Mutating an antibody Fv against a Dabb family protein

The target was a Dabb family protein from Microbacteriaceae: MTLRHIVSWKLAETDPELNRQQRRAIADALETLPALIPEILRLEVGSNIRESDTAHDVVLVADYADEAALDAYIVHPEHEKVAAFVRGLAASRVSVDYLV

The starting Fv, numbered sequentially along each chain, was: VH: EVQLQQSGPELVQPGASVKISCKTSGYISKFDVLHWVKQSHGKSLEWIGGIVPGYGFKSYKQSFKDKATLTVDKSSSTAYMELNSLTSEDSAVYYCATTVDDYWGQGTLVTVSA VL: DILLTQSPAILSVSPGERVSFSCRASQSFDDYIHWFQQRINGSPRLLIEYTSKLASGIPSRFSGSGSGTDFTLTINSVESEDIADYYCQQDEHWPPTFGSGTKLEIK

Co-folded model of the target and the binder:
Amino acid sequence: MTLRHIVSWKLAETDPELNRQQRRAIADALETLPALIPEILRLEVGSNIRESDTAHDVVLVADYADEAALDAYIVHPEHEKVAAFVRGLAASRVSVDYLV
Amino acid sequence: EVQLQQSGPELVQPGASVKISCKTSGYISKFDVLHWVKQSHGKSLEWIGGIVPGYGFKSYKQSFKDKATLTVDKSSSTAYMELNSLTSEDSAVYYCATTVDDYWGQGTLVTVSA
Amino acid sequence: DILLTQSPAILSVSPGERVSFSCRASQSFDDYIHWFQQRINGSPRLLIEYTSKLASGIPSRFSGSGSGTDFTLTINSVESEDIADYYCQQDEHWPPTFGSGTKLEIK
């Protein structure tokens, strides 16, 4: 059993070019984490390509062994740095956690 | 360890502008966010906006979008907040702070007087 | 914007007493509630991050708890150095917001 953690963000930036730059910066920051946090079994970041009133801008999809591994990731100092960076740019956040 | 040193107190007239500096010493990541926070006398803290020095990204609370301007000079490791069109409502202590490891500047008192 | 309501505005307790500070949010959170202490003439100081994680260098008499919309900071046994204002803060939903604050007084 693997726990899949999905987080989606809508950015506060409304200028399309700056928004796109921020999506790339968020992906860069998140992509540093697998080398630093062993609980991450896999991690991918996607940038939205289809605009709509309900669309978010960037998504994280990551896998952990179980809830304890996810909890360890959440409080990990390197995650805290990246989470603060993302929260400074995001207008909203939604998440889903499920077993695969 | 990061240290944040802010510029000294300002006494200014209504309608003027003021530019507050926040100099960082020590290492900060290109992903770190530098925040600015207002604290009116005897009141709570209010987030003004943030800047990511490594990228130059800025965000502002809507109520400060026409009041504050955030900039950074990377060569001197100094961030700035300029407040324009000052009124008595702008009299406050202003802090800069990082989100990582929670470092705060000592605060800059701005007093707007007739 | 998310409203954080702290109550009461003033807590007055004797040294050694247990005290709890309340923070109620206008909507539900995961865990991105943080607590700050501000002594007179001082800058804010982080006490608790992510609802319950004690910040570096903070005495163990401080603790945090809560979920959903209701969050609590607790001082197990109040000391005179704890005289300060206490603020909750959220940064889960943009923009970051602070609570109204609770002043701790020692009788």
């Amino acid at each position: 059993m693997t726990l899949r953690h999905i987080v989606s963000w809508k950015l506060a930036e409304t200028d399309p070019e700056l928004n796109r730059q921020q999506r790339r910066a968020i992906a860069d920051a998140l992509e540093t984490l697998p080398a630093l946090i062993p609980e991450i079994l896999r991690l991918e970041v996607g940038s939205n390509i289809r605009e709509s009133d309900t669309a978010h801008d960037v998504v994280l999809v990551a896998d952990y062994a179980d809830e304890a591994a996810l909890d360890a990731y959440i409080v990990h100092p390197e995650h805290e740095k990246v989470a603060a960076f993302v929260r400074g740019l995001a207008a909203s956040r939604v998440s889903v956690d499920y077993l695969v | 360890e990061v240290q944040l040193q802010q510029s000294g107190p300002e006494l200014v007239q209504p309608g003027a502008s003021v530019k507050i500096s926040c100099k960082t010493s020590g290492y900060i990541s290109k992903f770190d966010v530098l925040h600015w926070v207002k604290q009116s006398h005897g009141k709570s803290l209010e987030w003004i906006g943030g800047i990511v020095p490594g990228y130059g990204f800025k965000s502002y609370k809507q109520s400060f979008k026409d009041k504050a301007t955030l900039t950074v000079d990377k060569s001197s490791s100094t961030a700035y907040m300029e407040l324009n069109s000052l009124t008595s409502e702008d009299s406050a202590v202003y802090y800069c702070a990082t989100t990582v490891d929670d470092y705060w500047g000592q605060g800059t008192l701005v007093t707007v007087s007739a | 914007d998310i409203l954080l309501t702290q109550s009461p505005a003033i807590l007055s307790v004797s040294p050694g007493e247990r005290v709890s500070f309340s923070c109620r949010a206008s909507q539900s959170f995961d865990d991105y509630i943080h607590w700050f202490q501000q002594r007179i003439n001082g800058s804010p100081r982080l006490l608790i991050e992510y609802t319950s994680k004690l910040a570096s260098g903070i005495p163990s008499r401080f603790s945090g708890s809560g979920s959903g919309t209701d969050f609590t900071l607790t001082i197990n046994s109040v000391e005179s150095e704890d005289i300060a204002d206490y603020y909750c803060q959220q940064d889960e939903h943009w923009p970051p917001t602070f609570g109204s604050g609770t002043k701790l007084e020692i009788k």

All structures and binding effects described here were predicted by computation, and none was measured.

1. The first candidate carried heavy-chain Y55->F + F57->Y, both in CDR-H2. In the starting design, the initial baseline, Y55 lay against target A25 and F85, and F57 against target Q21, Q22, A25 and L89. The variant was predicted to show much weaker binding than the baseline. No reliable complex emerged, so it was unclear whether removing one hydroxyl or adding the other mattered more.

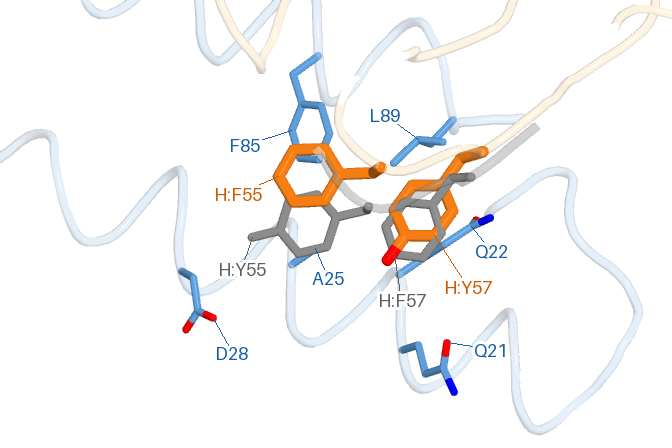
Heavy-chain Y55->F + F57->Y near target Q21, Q22, A25, F85 and L89, with old side chains gray, new ones orange and target residues blue. Throughout, dashed lines are the polar contacts of just the one model drawn; the text follows the consensus of the predictions, so the two can differ.

2. Heavy-chain V52->L + F57->P changed the same loop, where V52 touched target F85. This candidate was expected to lose much of its affinity. Its position on the target was uncertain; proline may have distorted the loop, or the longer leucine may have crowded F85.

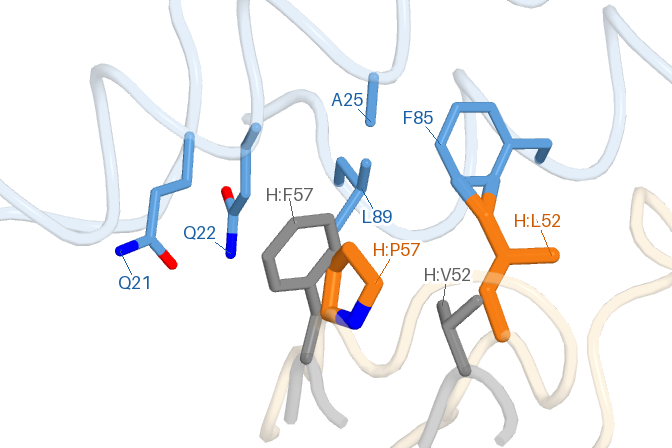
Heavy-chain V52->L + F57->P near target Q21, Q22, A25, F85 and L89.

3. Heavy-chain Y55->T + F57->I was combined with light-chain Y32->W + D91->N. Light-chain Y32 (CDR-L1) rested on target R87, which D91 (CDR-L3) held by a salt bridge and a backbone hydrogen bond. Introduced into the baseline, the mutations produced a large predicted loss in binding. No dependable model resulted, but removing aromatic surface and the charge opposite R87 could both have contributed.

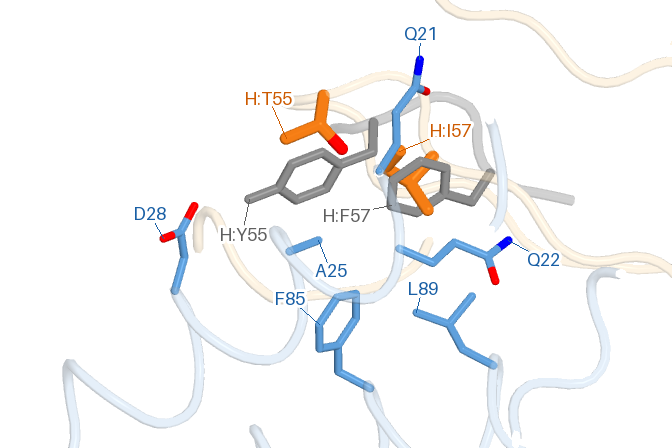
Heavy-chain Y55->T + F57->I near target Q21, Q22, A25, F85 and L89.

4. Heavy-chain F31->I + F57->D was built next. F31, in CDR-H1, contacted target D28, A29 and F85. The variant was computed to be a weaker binder than the baseline. Its placement was unresolved, though aspartate seemed ill suited to the partly nonpolar surface beneath heavy-chain F57.

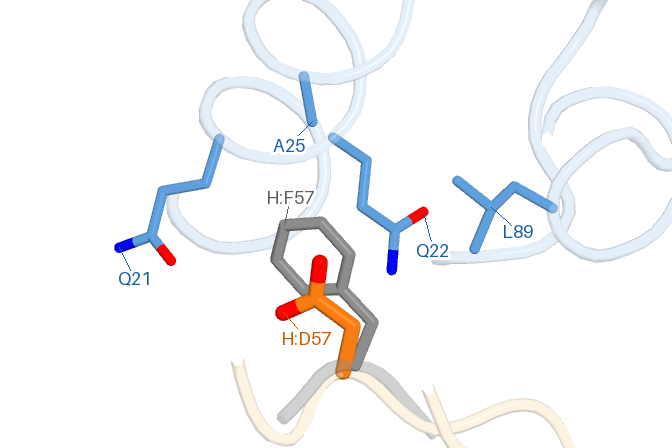
Heavy-chain F57->D, laid onto the earlier design's pose, near target Q21, Q22, A25 and L89.

5. Heavy-chain F31->W + F57->L enlarged the ring beside target A29 and removed the one beside target L89. Modelling indicated weaker binding than the baseline. With no trustworthy structure the cause stayed open, but hydrophobicity alone apparently did not suffice.

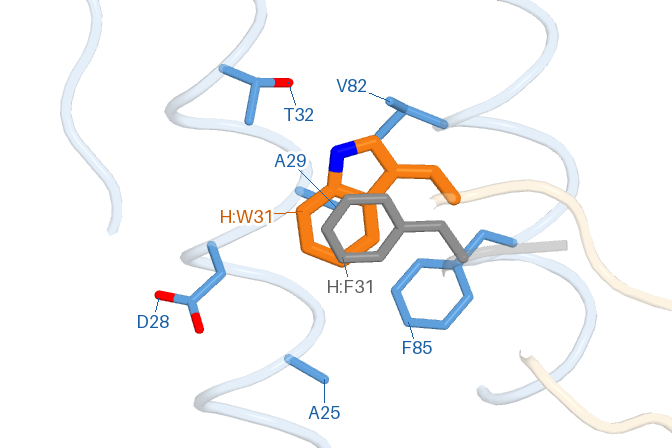
Heavy-chain F31->W near target D28, A29, V82 and F85.

6. This candidate joined heavy-chain F31->M + V52->L + S59->Y to light-chain E49->H. Heavy-chain F31 and V52 both touched target F85, and S59 hydrogen-bonded to the target G88 backbone; light-chain E49, in the framework, sat near the like-charged target E80. A steep fall in affinity was predicted. No convincing complex formed in the model, and any relief of charge repulsion was presumably outweighed.

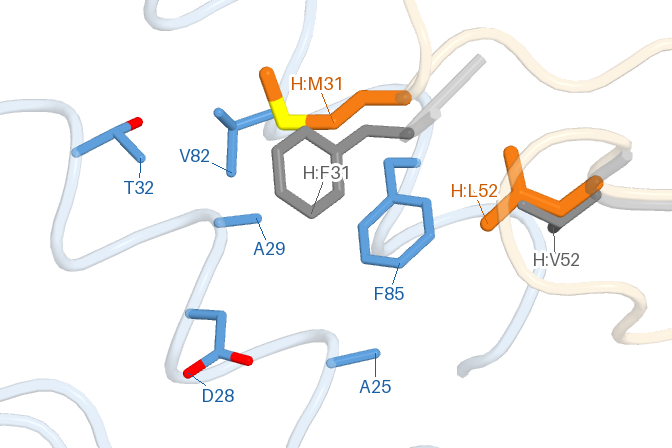
Heavy-chain F31->M + V52->L near target A25, D28, A29 and F85.

7. Heavy-chain F31->Y + V33->H altered CDR-H1 at two residues that touched target F85. The pair produced a gain in predicted binding and became the baseline. Y31 lay against target A29 and F85, while H33 hydrogen-bonded to the F85 backbone and touched target F85, G88 and L89. Hydrogen bonds elsewhere rearranged, some gained and some lost. Histidine plausibly helped by offering both a ring and a polar group, although its effect was not isolated.

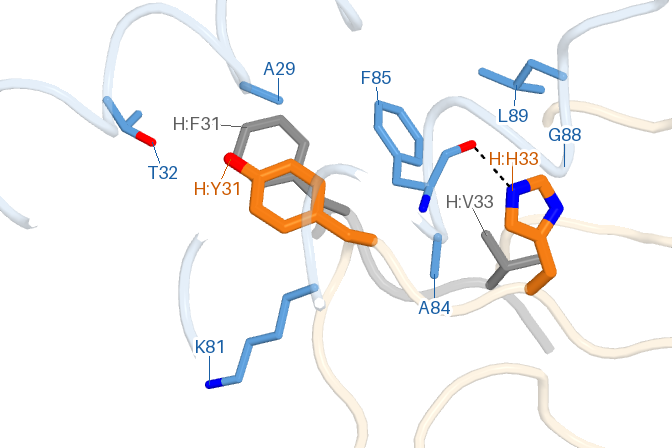
Heavy-chain F31->Y + V33->H near target A29, F85, G88 and L89.

8. Heavy-chain F57->L was paired with light-chain Y32->V + Y50->V + D91->S. All three light-chain residues engaged target R87: Y32 by packing, Y50 (CDR-L2) by a hydrogen bond and D91 by a salt bridge. The candidate was computed to be by far the weaker binder. It could not be placed reliably, perhaps because the arginine had lost its aromatic and acidic partners together.

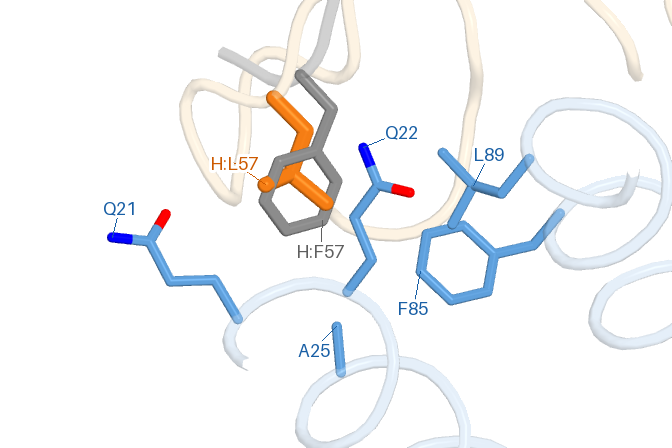
Heavy-chain F57->L near target Q21, Q22, A25, F85 and L89.

9. Heavy-chain Y31->N + F57->L replaced the rings covering target A29 and F85 and target Q21, Q22, A25 and L89, respectively. Binding was expected to be much weaker than the baseline's. The binding mode was undetermined, but both smaller side chains offered less surface to the target's helices.

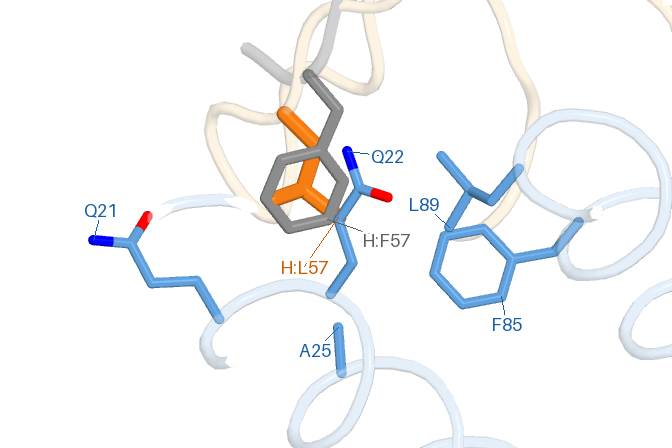
Heavy-chain F57->L near target Q21, Q22, A25, F85 and L89.

10. Heavy-chain Y31->N + Y55->M exchanged two tyrosines that shared target F85. The variant was predicted to lose affinity heavily. Again no credible structure was obtained. Since heavy-chain F57 was intact, the result suggested that the rings around F85 also mattered.

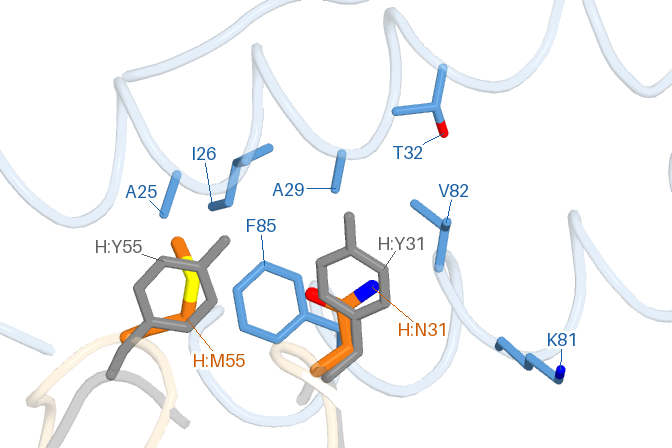
Heavy-chain Y31->N + Y55->M, laid onto the earlier design's pose, near target A25, A29, V82 and F85.

11. Light-chain E92->D + P96->F changed CDR-L3 residues that had no consistent target contact. Together they produced a computed gain in binding and were carried forward. D92 formed a salt bridge and a backbone hydrogen bond with target R93, and F96 settled against target R87 and G88. Light-chain D91 regained its backbone hydrogen bond to R87, while Y50 and W94 lost hydrogen bonds. Recruiting previously idle positions probably outweighed those losses.

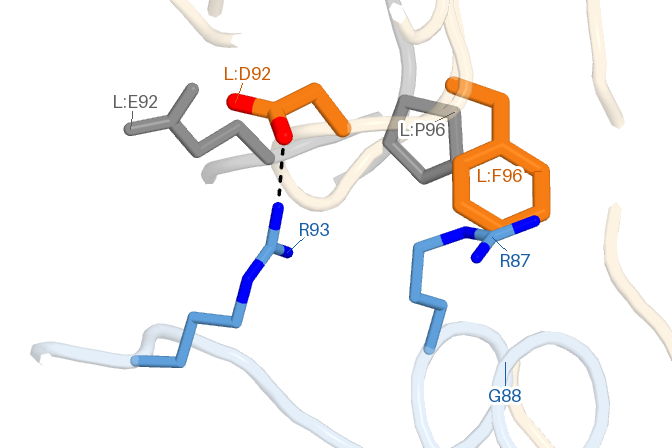
Light-chain E92->D + P96->F near target R87, G88 and R93.

12. Heavy-chain Y31->K + H33->Y revisited the residues against target F85, including the histidine bonded to its backbone. This candidate was modelled as much the weaker binder. K31 still touched target A29 and F85, but Y33 contacted only target G88, hydrogen-bonding to its backbone instead. Tyrosine may have been too long for the histidine's site, and lysine a poor match for a nonpolar patch.

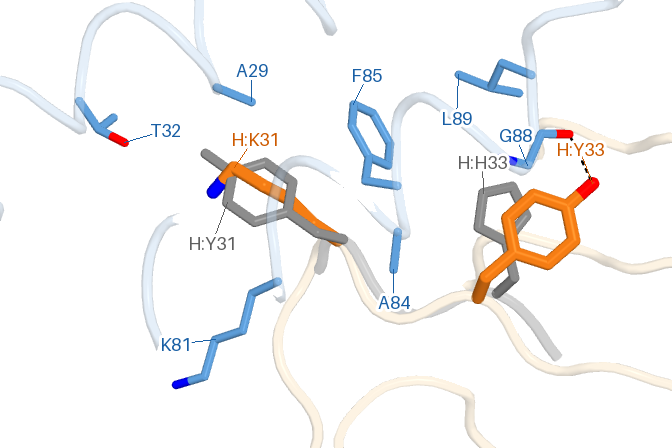
Heavy-chain Y31->K + H33->Y near target A29, F85, G88 and L89.

13. Heavy-chain F57->L + light-chain F96->L removed one ring from target Q21, Q22, A25 and L89 and another from target R87 and G88. Weaker binding was predicted. Heavy-chain L57 touched only target Q22 and F85, and light-chain L96 made no lasting contact. Leucine apparently lacked phenylalanine's reach at both sites.

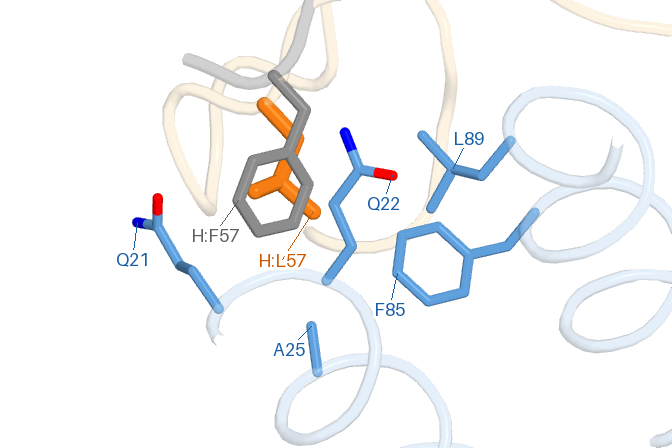
Heavy-chain F57->L near target Q21, Q22, A25, F85 and L89.

14. The next candidate carried heavy-chain S29->R + Y31->L + Y55->E + F57->I. S29 had no regular contact, whereas the three rings covered a patch including target A25, A29, F85 and L89. It was expected to lose affinity. L31 touched target A29, V82 and F85, but E55 and I57 both lost target A25, and R29 approached the like-charged target K81. Thinner packing and repulsion were both plausible causes.

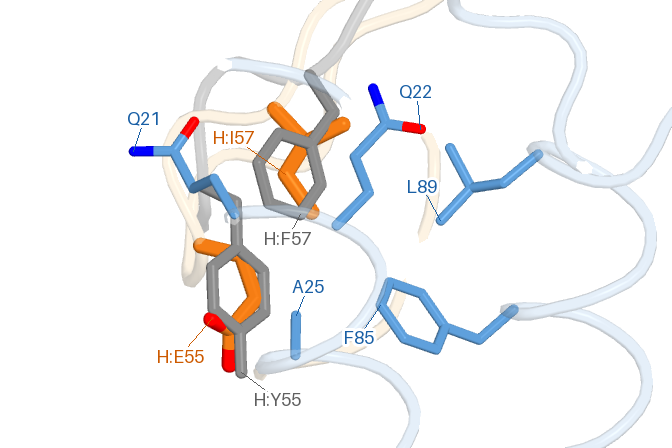
Heavy-chain Y55->E + F57->I near target Q21, Q22, A25, F85 and L89.

15. In heavy-chain K30->I + light-chain W94->V, the lysine had no stable contact and the tryptophan lay on target A12 and A91. The mutations produced a predicted gain in binding, giving a new baseline. Heavy-chain I30 stayed out of contact, while light-chain V94 touched target G88 and formed a backbone-to-backbone hydrogen bond with target A90. Light-chain H93 reached target A91 and heavy-chain F57 reached target F85, although light-chain D92 lost its backbone hydrogen bond. The smaller valine may have let CDR-L3 sit closer.

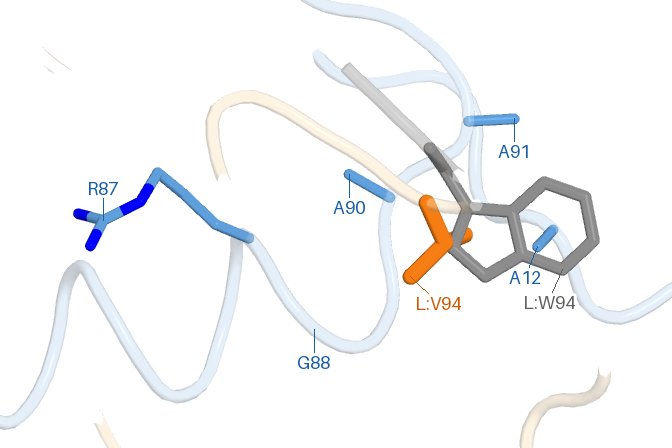
Light-chain W94->V near target A12, G88, A90 and A91.

16. Heavy-chain L34->I + G54->A was combined with light-chain K53->R + H93->V. Neither heavy-chain residue regularly met the target; light-chain K53 formed a salt bridge with target E80, and H93 touched target A91. The variant was computed to be the stronger binder and replaced the baseline. R53 kept the salt bridge, and V93 spread over target A90, A91 and S92. A compact side chain may have suited these small residues, but contacts could not reveal what the heavy-chain mutations contributed.

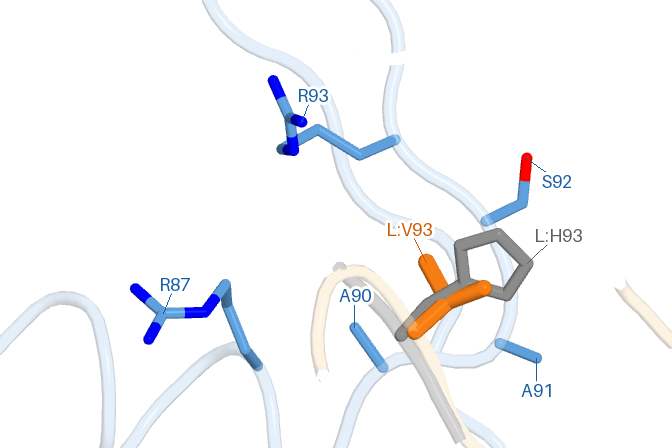
Light-chain H93->V near target A90, A91 and S92.

17. Heavy-chain Y31->S + light-chain V94->Y replaced a tyrosine on target A29, V82 and F85 and a valine on target G88 and A90. The candidate was predicted to bind far more weakly. Heavy-chain S31 retained only F85. Light-chain Y94 touched target A12 and A91, as tryptophan had, and both the backbone bond to A90 and the packing of light-chain V93 disappeared. The bulky ring probably displaced the loop, while serine left nonpolar surface uncovered.

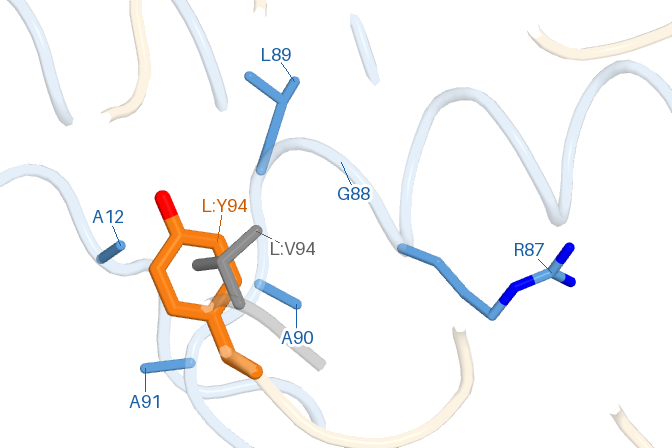
Light-chain V94->Y near target A12, G88, A90 and A91.

18. In heavy-chain K58->T + light-chain S52->T, the lysine only grazed target E13 and Q22, and the serine had no persistent contact. The variant was expected to keep roughly the baseline's affinity and was not adopted. Both threonines remained peripheral, which likely explained the indifference, although light-chain Y50 lost its contact with target E80.

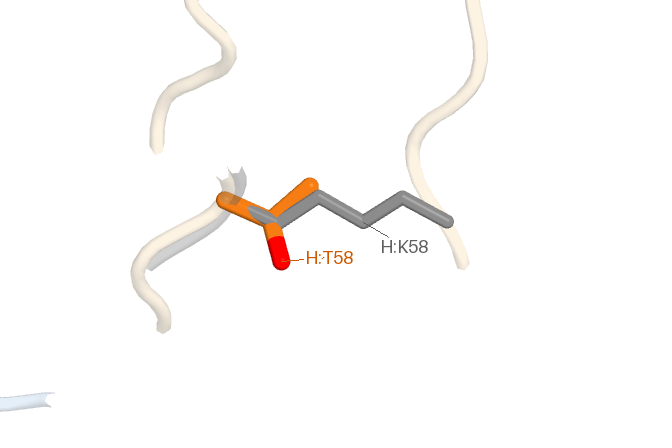
Heavy-chain K58->T, with no target residue close enough to be drawn.

The best design was candidate 16, which also carried the mutations of candidates 7, 11 and 15. Its interface was modelled with confidence, and its predicted binding was far stronger than that of the starting Fv.

Its sequence was: VH: EVQLQQSGPELVQPGASVKISCKTSGYISIYDHIHWVKQSHGKSLEWIGGIVPAYGFKSYKQSFKDKATLTVDKSSSTAYMELNSLTSEDSAVYYCATTVDDYWGQGTLVTVSA VL: DILLTQSPAILSVSPGERVSFSCRASQSFDDYIHWFQQRINGSPRLLIEYTSRLASGIPSRFSGSGSGTDFTLTINSVESEDIADYYCQQDDVVPFTFGSGTKLEIK

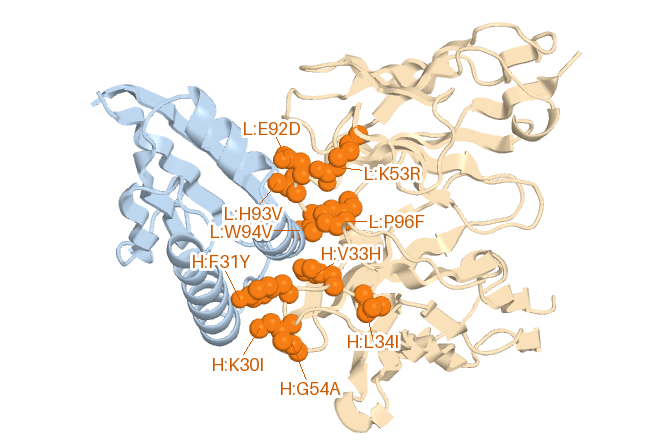
The final complex, with the target pale blue, the binder pale orange and side chains that differ from the start as orange spheres.

Because mutations always came in groups, preferences at single positions remained inferences. Around target A25, A29, F85 and L89, the predictions favored aromatic rings at heavy-chain 31, 55 and 57, valine at 52, and histidine at 33 to bond with the F85 backbone. Heavy-chain S59 supplied a hydrogen bond to the target G88 backbone.

On the light chain, they favored Y32, D91 and F96 around target R87, aspartates at 30 and 92 for target R93, and Y50 with a basic residue at 53 for target E80. Compact valines at light-chain 93 and 94 suited target G88 and A90 to S92. The predictions argued against replacing heavy-chain F57, putting small or charged side chains around target F85, removing the acid opposite target R87, and placing a bulky ring at light-chain 94.